# Reshaping a minibinder against a histidine phosphatase family protein

Target, a histidine phosphatase family protein from Pseudomonadota: MQIVLMRHGKPKIDTRRRLNAAEFGVWVEQYNASGIDTEFPPTQEAVAQASQCAFTVCSNLPRSLESANALGVECIGAYSHVFREMDMPHVEWRFPTLSLQAWLVFFRLAWAIGYSANTESFKSAKARARSCAEQLANLASTHGTVLFVGHGSLNWFVARYLKRMGWLSADKPPKKYWEYSVFYMQET

Starting binder, an 88-residue minibinder: MKKKKELEKYKKRLKLMLEFFEDFFDEEMLEPLGNSKIAKNFFKLVDELFKNFKKYLKNKEVAEELRKFFKKNFKKYLKRQKEKRKKK

Structure prediction before any mutation:
Amino acid sequence: MQIVLMRHGKPKIDTRRRLNAAEFGVWVEQYNASGIDTEFPPTQEAVAQASQCAFTVCSNLPRSLESANALGVECIGAYSHVFREMDMPHVEWRFPTLSLQAWLVFFRLAWAIGYSANTESFKSAKARARSCAEQLANLASTHGTVLFVGHGSLNWFVARYLKRMGWLSADKPPKKYWEYSVFYMQET
Amino acid sequence: MKKKKELEKYKKRLKLMLEFFEDFFDEEMLEPLGNSKIAKNFFKLVDELFKNFKKYLKNKEVAEELRKFFKKNFKKYLKRQKEKRKKK
């Protein structure tokens, strides 16, 4: 049995903006509404890996669905809100202005230490990632090979839960767009 | 003791986030946090985050320990990223 965790393709959105916190919140909404940039197509390795999978799972986010299409997946086996990226808290602060990446770090930090107003808590998000890992494992038991066209943060947590469940991988969690990690379990 | 258990809980979460940042961000993505005006504003916000969230921790000493723990480890992380950029 195999599970392939893949990060979706590059989103079509400007990532070099400087923003206040309120503008960052708007940017996140725009990011979640964005599809992929077709000028950055899947790698040959990603396409080959996708063609070897019997069942494909996506989230309900455009970048996940569009990435599966770009990989040549003709029938997405399942897609669901459960498989969406991990969210972050945000605030309506108009100062200071930071880079987008600085806000990502700041809000992940705030989230980790218990600030989760208007968003999924750290504890709840970890539970969701565990549920995703269990669902992918069940689908792999049924279909043999499962592709998850997923998200950076969610994939990172799912990979840790798959390892705790006894799945083996020589790969690091997927980092770059179109990058993937293959998890193996002996069939019984 | 609740405050020791809370400290270890949040230390684990902060360690987990530092591991995530190491795996998720490439060396260039955090360049502005190395030695810029953005870094000054960012660390000022981090200080305020721990000071303002001390009610979650129910202890000033726990909040200060977490602030020191995070800043020390995150600055080490940023230094490693800067060194990786120079090797590219």

The site centered on a largely hydrophobic helical stretch of the target, Q101 to I113, with loops on either side and a neighboring patch around S153, W156 and F157. Helices 1 and 3 of the binder made most of the contacts, joined by helices 2 and 4.

All structures, and all gains, losses and ties in binding, came from computation rather than measurement. Each design added a mutation to the incumbent, the best design so far, and replaced it only if it was predicted to bind better.

## Helices 1 and 3 along the hydrophobic stretch

The first design was L45→G. In helix 3 of the binder, L45 had nestled among the target's W93, P96, W103 and F106. With this mutation, predicted binding suffered. Glycine only grazed W93 and F106, and new contacts elsewhere did not make up the difference. Removing the side chain probably left an aromatic pocket empty, and glycine also tends to loosen helices.

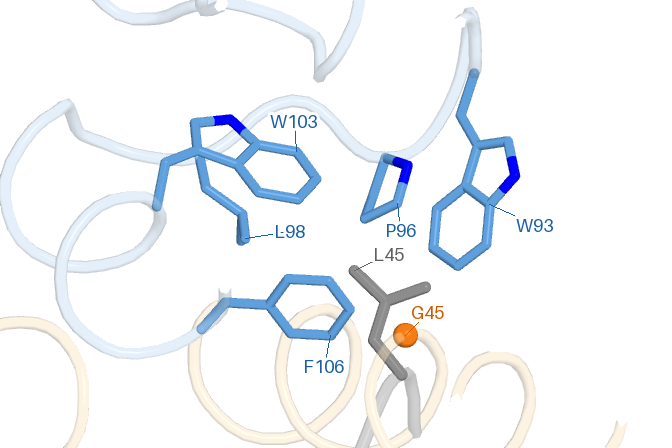
L45→G near target W93, P96, W103 and F106, with the old side chain gray, the new one orange and target residues blue, as in all the close-ups. Only one of the repeated predictions is pictured each time, with dashes for its possible hydrogen bonds; a bond that most other predictions lack is treated as absent in the text.

Y10→V changed a helix 1 tyrosine that rested on the target's I113. Against the incumbent, this variant lost heavily on predicted affinity. Valine still touched I113, so the contacts alone did not explain the drop. A short side chain that branches at its first carbon may cover less surface and suit a helix less well.

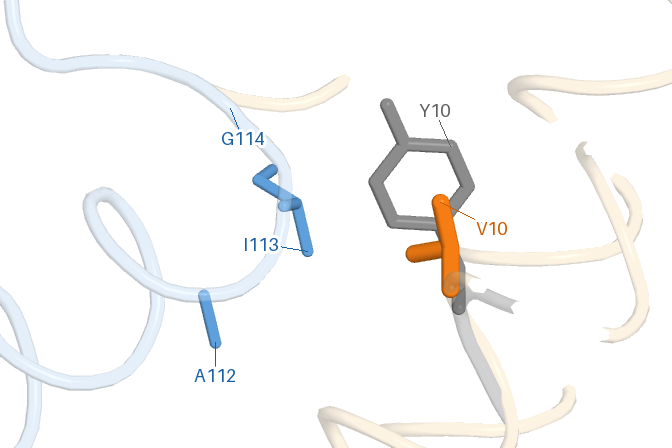
Y10→V beside target A112, I113 and G114.

V46→P replaced a helix 3 valine that only brushed the target's F106 and L109. The computed effect on binding was strongly unfavorable. Proline kept a faint contact with F106, while the binder's L49 came away from target L109 and I113. Proline cannot donate a backbone hydrogen bond, so in mid-helix it probably disturbed the placement of its neighbors.

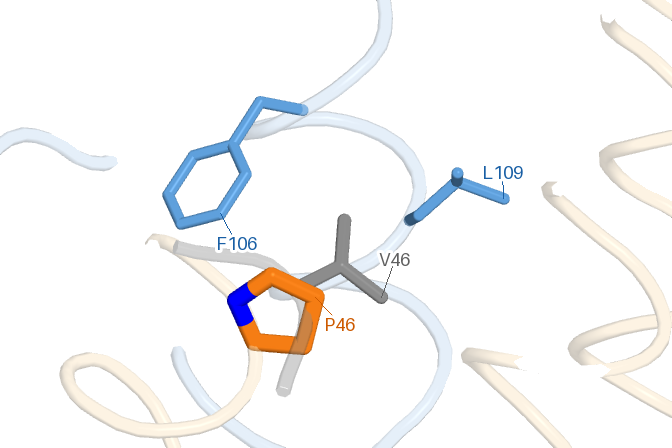
V46→P beside target F106 and L109.

F42→I altered a helix 3 phenylalanine that lay against the target's V105 and F106. When it went into the binder, predicted affinity fell sharply. Isoleucine made no lasting contact with the target, and the binder's F25, I38 and N41 lost contacts too. Hydrophobicity alone was evidently insufficient; this spot seemed to need the reach and flat face of the ring.

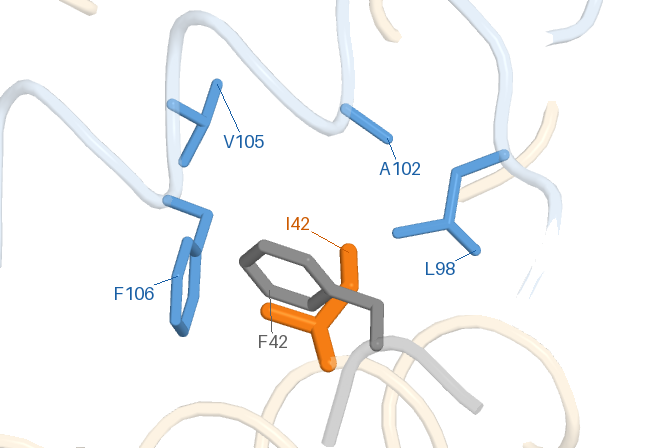
F42→I with target L98, A102, V105 and F106.

F50→L exchanged another helix 3 phenylalanine, one that leaned on the target's I113. In the computed comparison, the incumbent held a large advantage. Leucine still reached I113, but the binder's L49 lost target L109 and its L16 lost target R160. A new salt bridge from binder D26 to target K175 did not compensate. The larger ring may have helped hold the surrounding side chains in place.

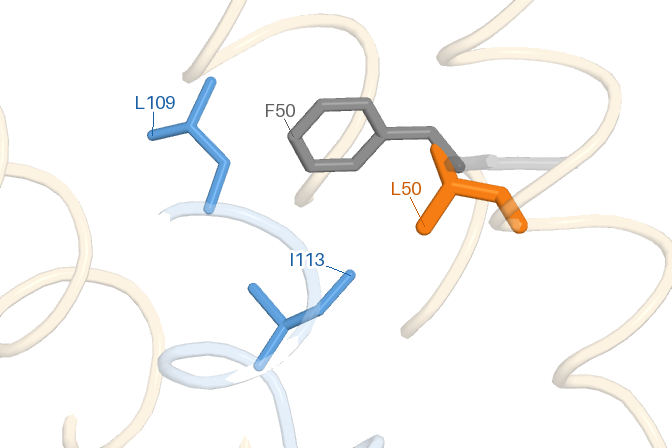
F50→L near target L109 and I113.

## Around I113 and on helix 4

R13→M replaced a helix 1 arginine that contacted the target's A112 and F122 and hydrogen bonded to the A112 backbone. Predicted binding was essentially unaffected, and the arginine stayed. Methionine kept only the F122 contact. This suggested that the hydrogen bond was worth little overall, or that methionine's nonpolar chain against the aromatic ring offset its loss.

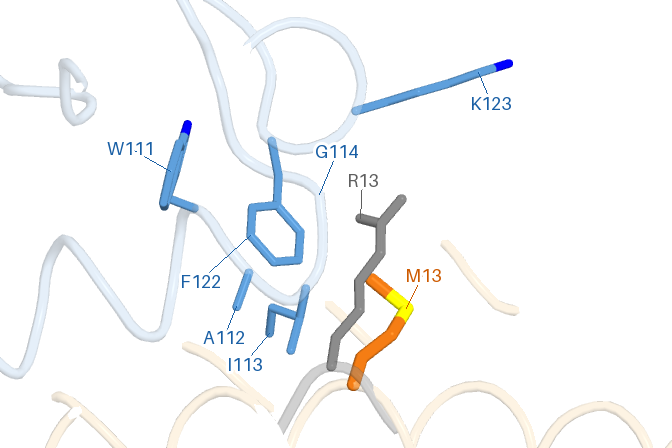
R13→M among target W111, A112, I113, G114, F122 and K123.

K60→P changed a lysine at the start of the binder's helix 4 that had no regular contact with the target. This variant beat the incumbent on predicted affinity and took its place. Proline made no such contact either, so the interface offered no explanation. A helix's first turn needs no backbone hydrogen bond donor, and proline may have stiffened the connection from helix 3.

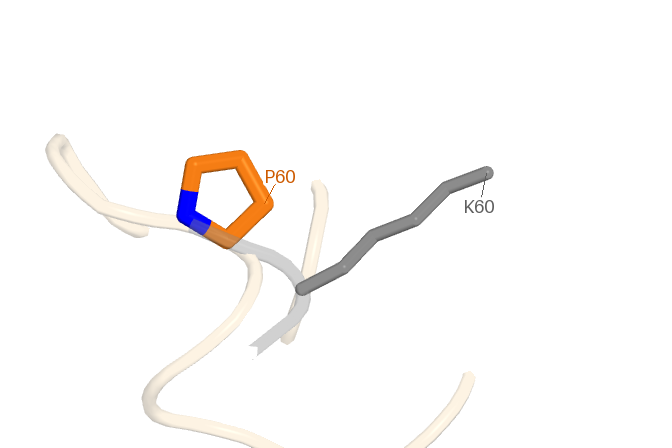
K60→P, with no target residue near enough to be drawn.

Y10→I, built like the designs that followed on the P60 background, revisited the tyrosine lying on target I113. The computational verdict on binding was strongly unfavorable. Isoleucine still met I113, but the binder's F50 no longer did. Since valine had fared similarly, the tyrosine ring may have supported packing around I113 in a way that smaller, branched side chains could not.

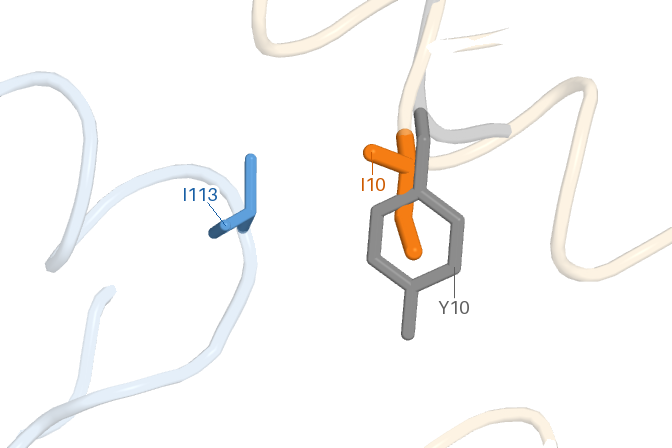
Y10→I next to target I113.

F50→V returned to the helix 3 ring, which in the incumbent touched both L109 and I113 of the target. With valine in the binder, predicted affinity dropped steeply. Position 50 lost steady contact with the target, and binder V46 lost L109. The salt bridge from binder D26 to target K175 appeared again without rescuing the design. Together with the leucine result, this pointed to a need for aromatic bulk.

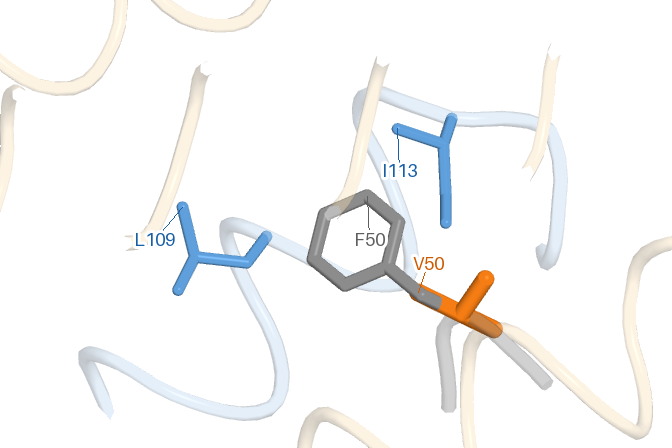
F50→V near target L109 and I113.

## The W156 patch and the A102 region

F20→Y added a hydroxyl to a helix 1 ring that sat against the target's S153 and W156. Predicted binding came out about level with the incumbent, so the mutation was not kept. Tyrosine preserved both contacts, reached target R108 and hydrogen bonded to S153. A hydroxyl must give up water to form such a bond, which may have canceled the benefit.

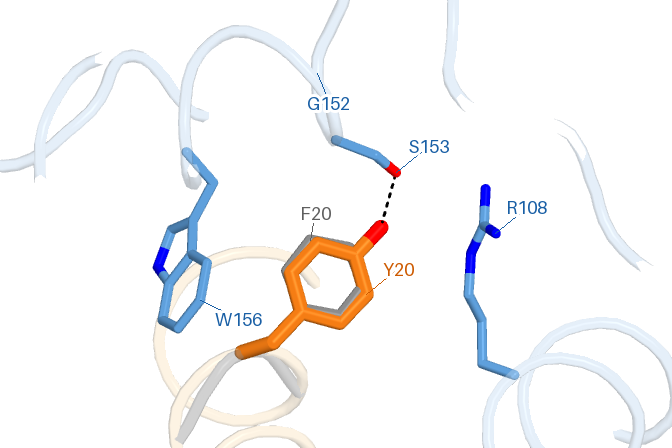
F20→Y with target R108, G152, S153 and W156.

F20→I put a branched aliphatic side chain in place of that same ring on S153 and W156. Here, predicted binding weakened. Isoleucine held W156 but not S153, and the binder's L14, L16 and M17 each gave up a contact, although its E27 and E28 found new ones. With tyrosine tolerated, the ring appeared to be what kept helix 1 well seated.

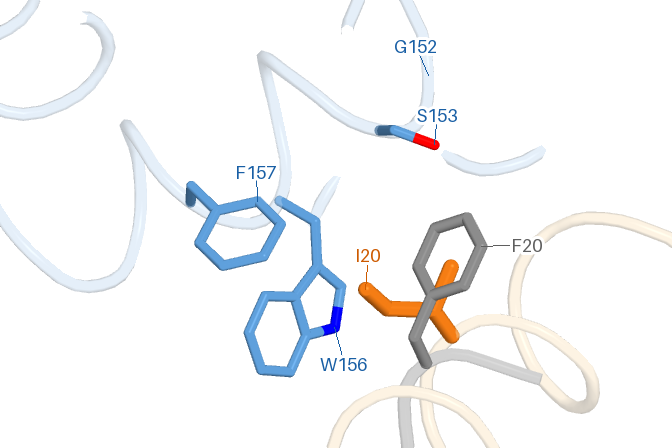
F20→I with target G152, S153, W156 and F157.

F42→Y added a hydroxyl to the helix 3 ring that, in the incumbent, contacted the target's A102, V105 and F106. The variant lost to the incumbent on predicted affinity. Tyrosine gained L98 and hydrogen bonded to the backbone of A102 and F106, but let go of V105, while binder P32, L33 and I38 also lost contacts. Accommodating the hydroxyl probably shifted the ring and its neighbors. The loss was milder than with isoleucine, consistent with a snug site that suited an unsubstituted ring.

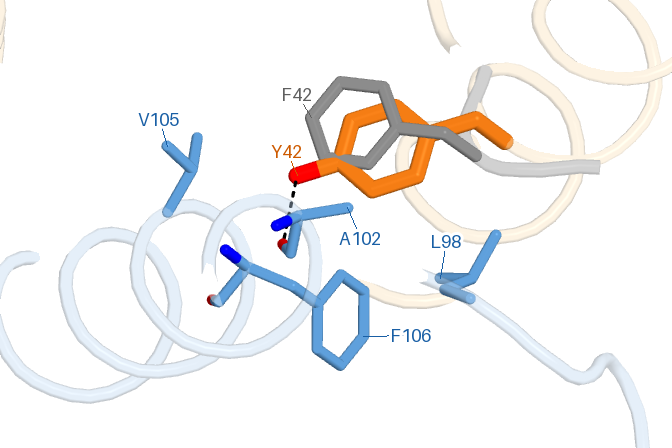
F42→Y with target L98, A102, V105 and F106.

## The loop after helix 1, and helix 2

F25→M changed a binder loop residue that rested on the target's L104 and V105. The computed effect on binding was neutral, and phenylalanine was retained. Methionine kept V105 while giving up L104. A flexible nonpolar chain apparently sufficed at this position.

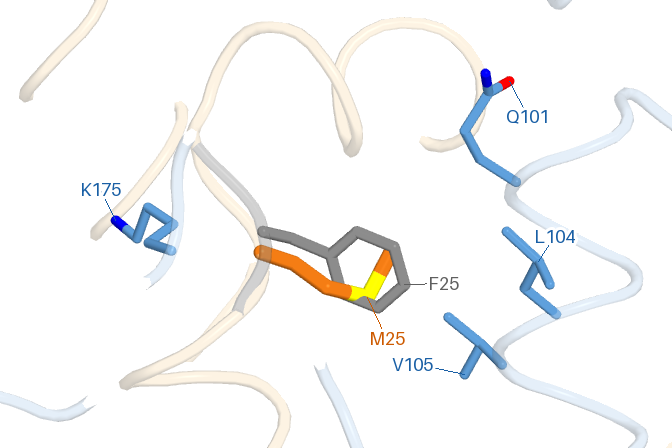
F25→M near target Q101, L104, V105 and K175.

M29→Q swapped a helix 2 methionine that lay against the target's Q101. When it went into the binder, predicted affinity rose, and this design became the incumbent. Glutamine made only glancing contact with Q101, so added packing at this position did not account for the gain. A polar side chain may simply have suited a spot beside a polar target residue and probably open to water.

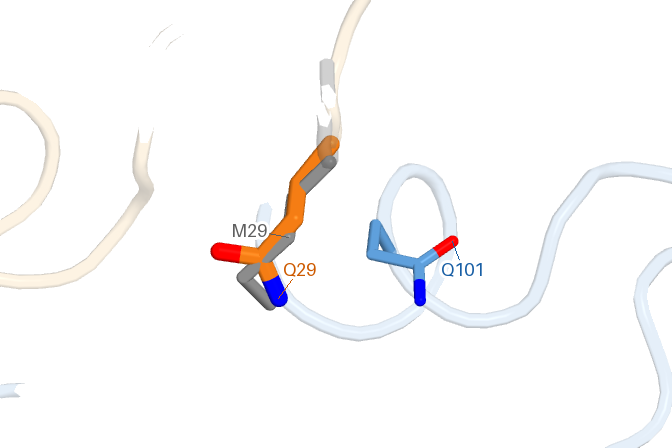
M29→Q beside target Q101.

G34→L added a side chain at a helix 2 position that had no persistent contact with the target. Against the incumbent, now carrying P60 and Q29, predicted binding was a tie, and glycine stayed. Leucine did not engage the target either, which likely explained its lack of benefit. A distant backbone hydrogen bond between binder F53 and target Y115 disappeared at no evident cost.

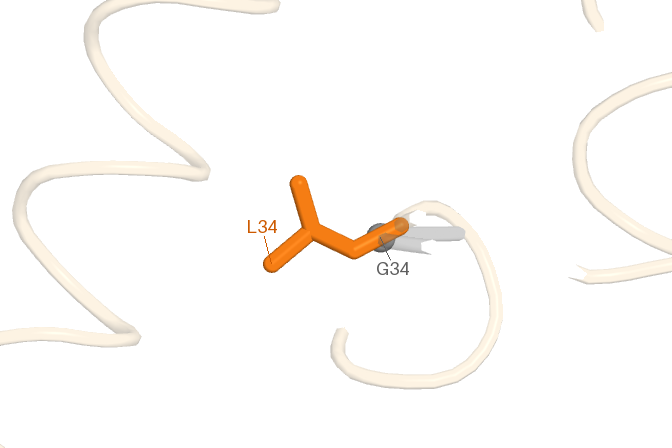
G34→L, with no target residue close enough to be drawn.

## What the target wants

The best design overall carried M29→Q/K60→P. It was predicted to bind far better than the start, with a confidently modeled interface.

Final binder: MKKKKELEKYKKRLKLMLEFFEDFFDEEQLEPLGNSKIAKNFFKLVDELFKNFKKYLKNPEVAEELRKFFKKNFKKYLKRQKEKRKKK

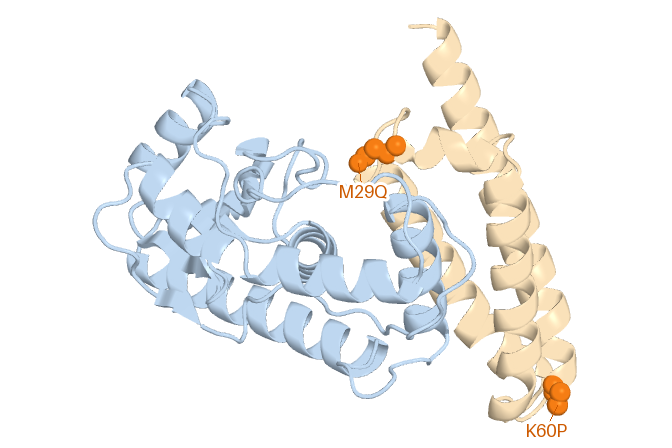
The final complex, with the target pale blue, the binder pale orange and the side chains that differ from the start as orange spheres.

The predictions favored large hydrophobic side chains along the target's central stretch: binder F42 on A102, V105 and F106, L45 in the pocket of W93, P96, W103 and F106, and Y10 and F50 around I113. Binder position 20, on the target's S153 and W156, preferred a ring, either phenylalanine or tyrosine. Binder L16, M17 and L49 also packed extensively in the model, but were never varied.

Methionine was tolerated at binder positions 13 and 25. The predicted gains came from outside the hydrophobic core of the interface, with polar glutamine at 29 and proline at the start of helix 4. The predictions argued against shrinking the aromatic anchors, emptying the L45 pocket, putting proline in the middle of helix 3, or trading close packing at position 42 for extra hydrogen bonds.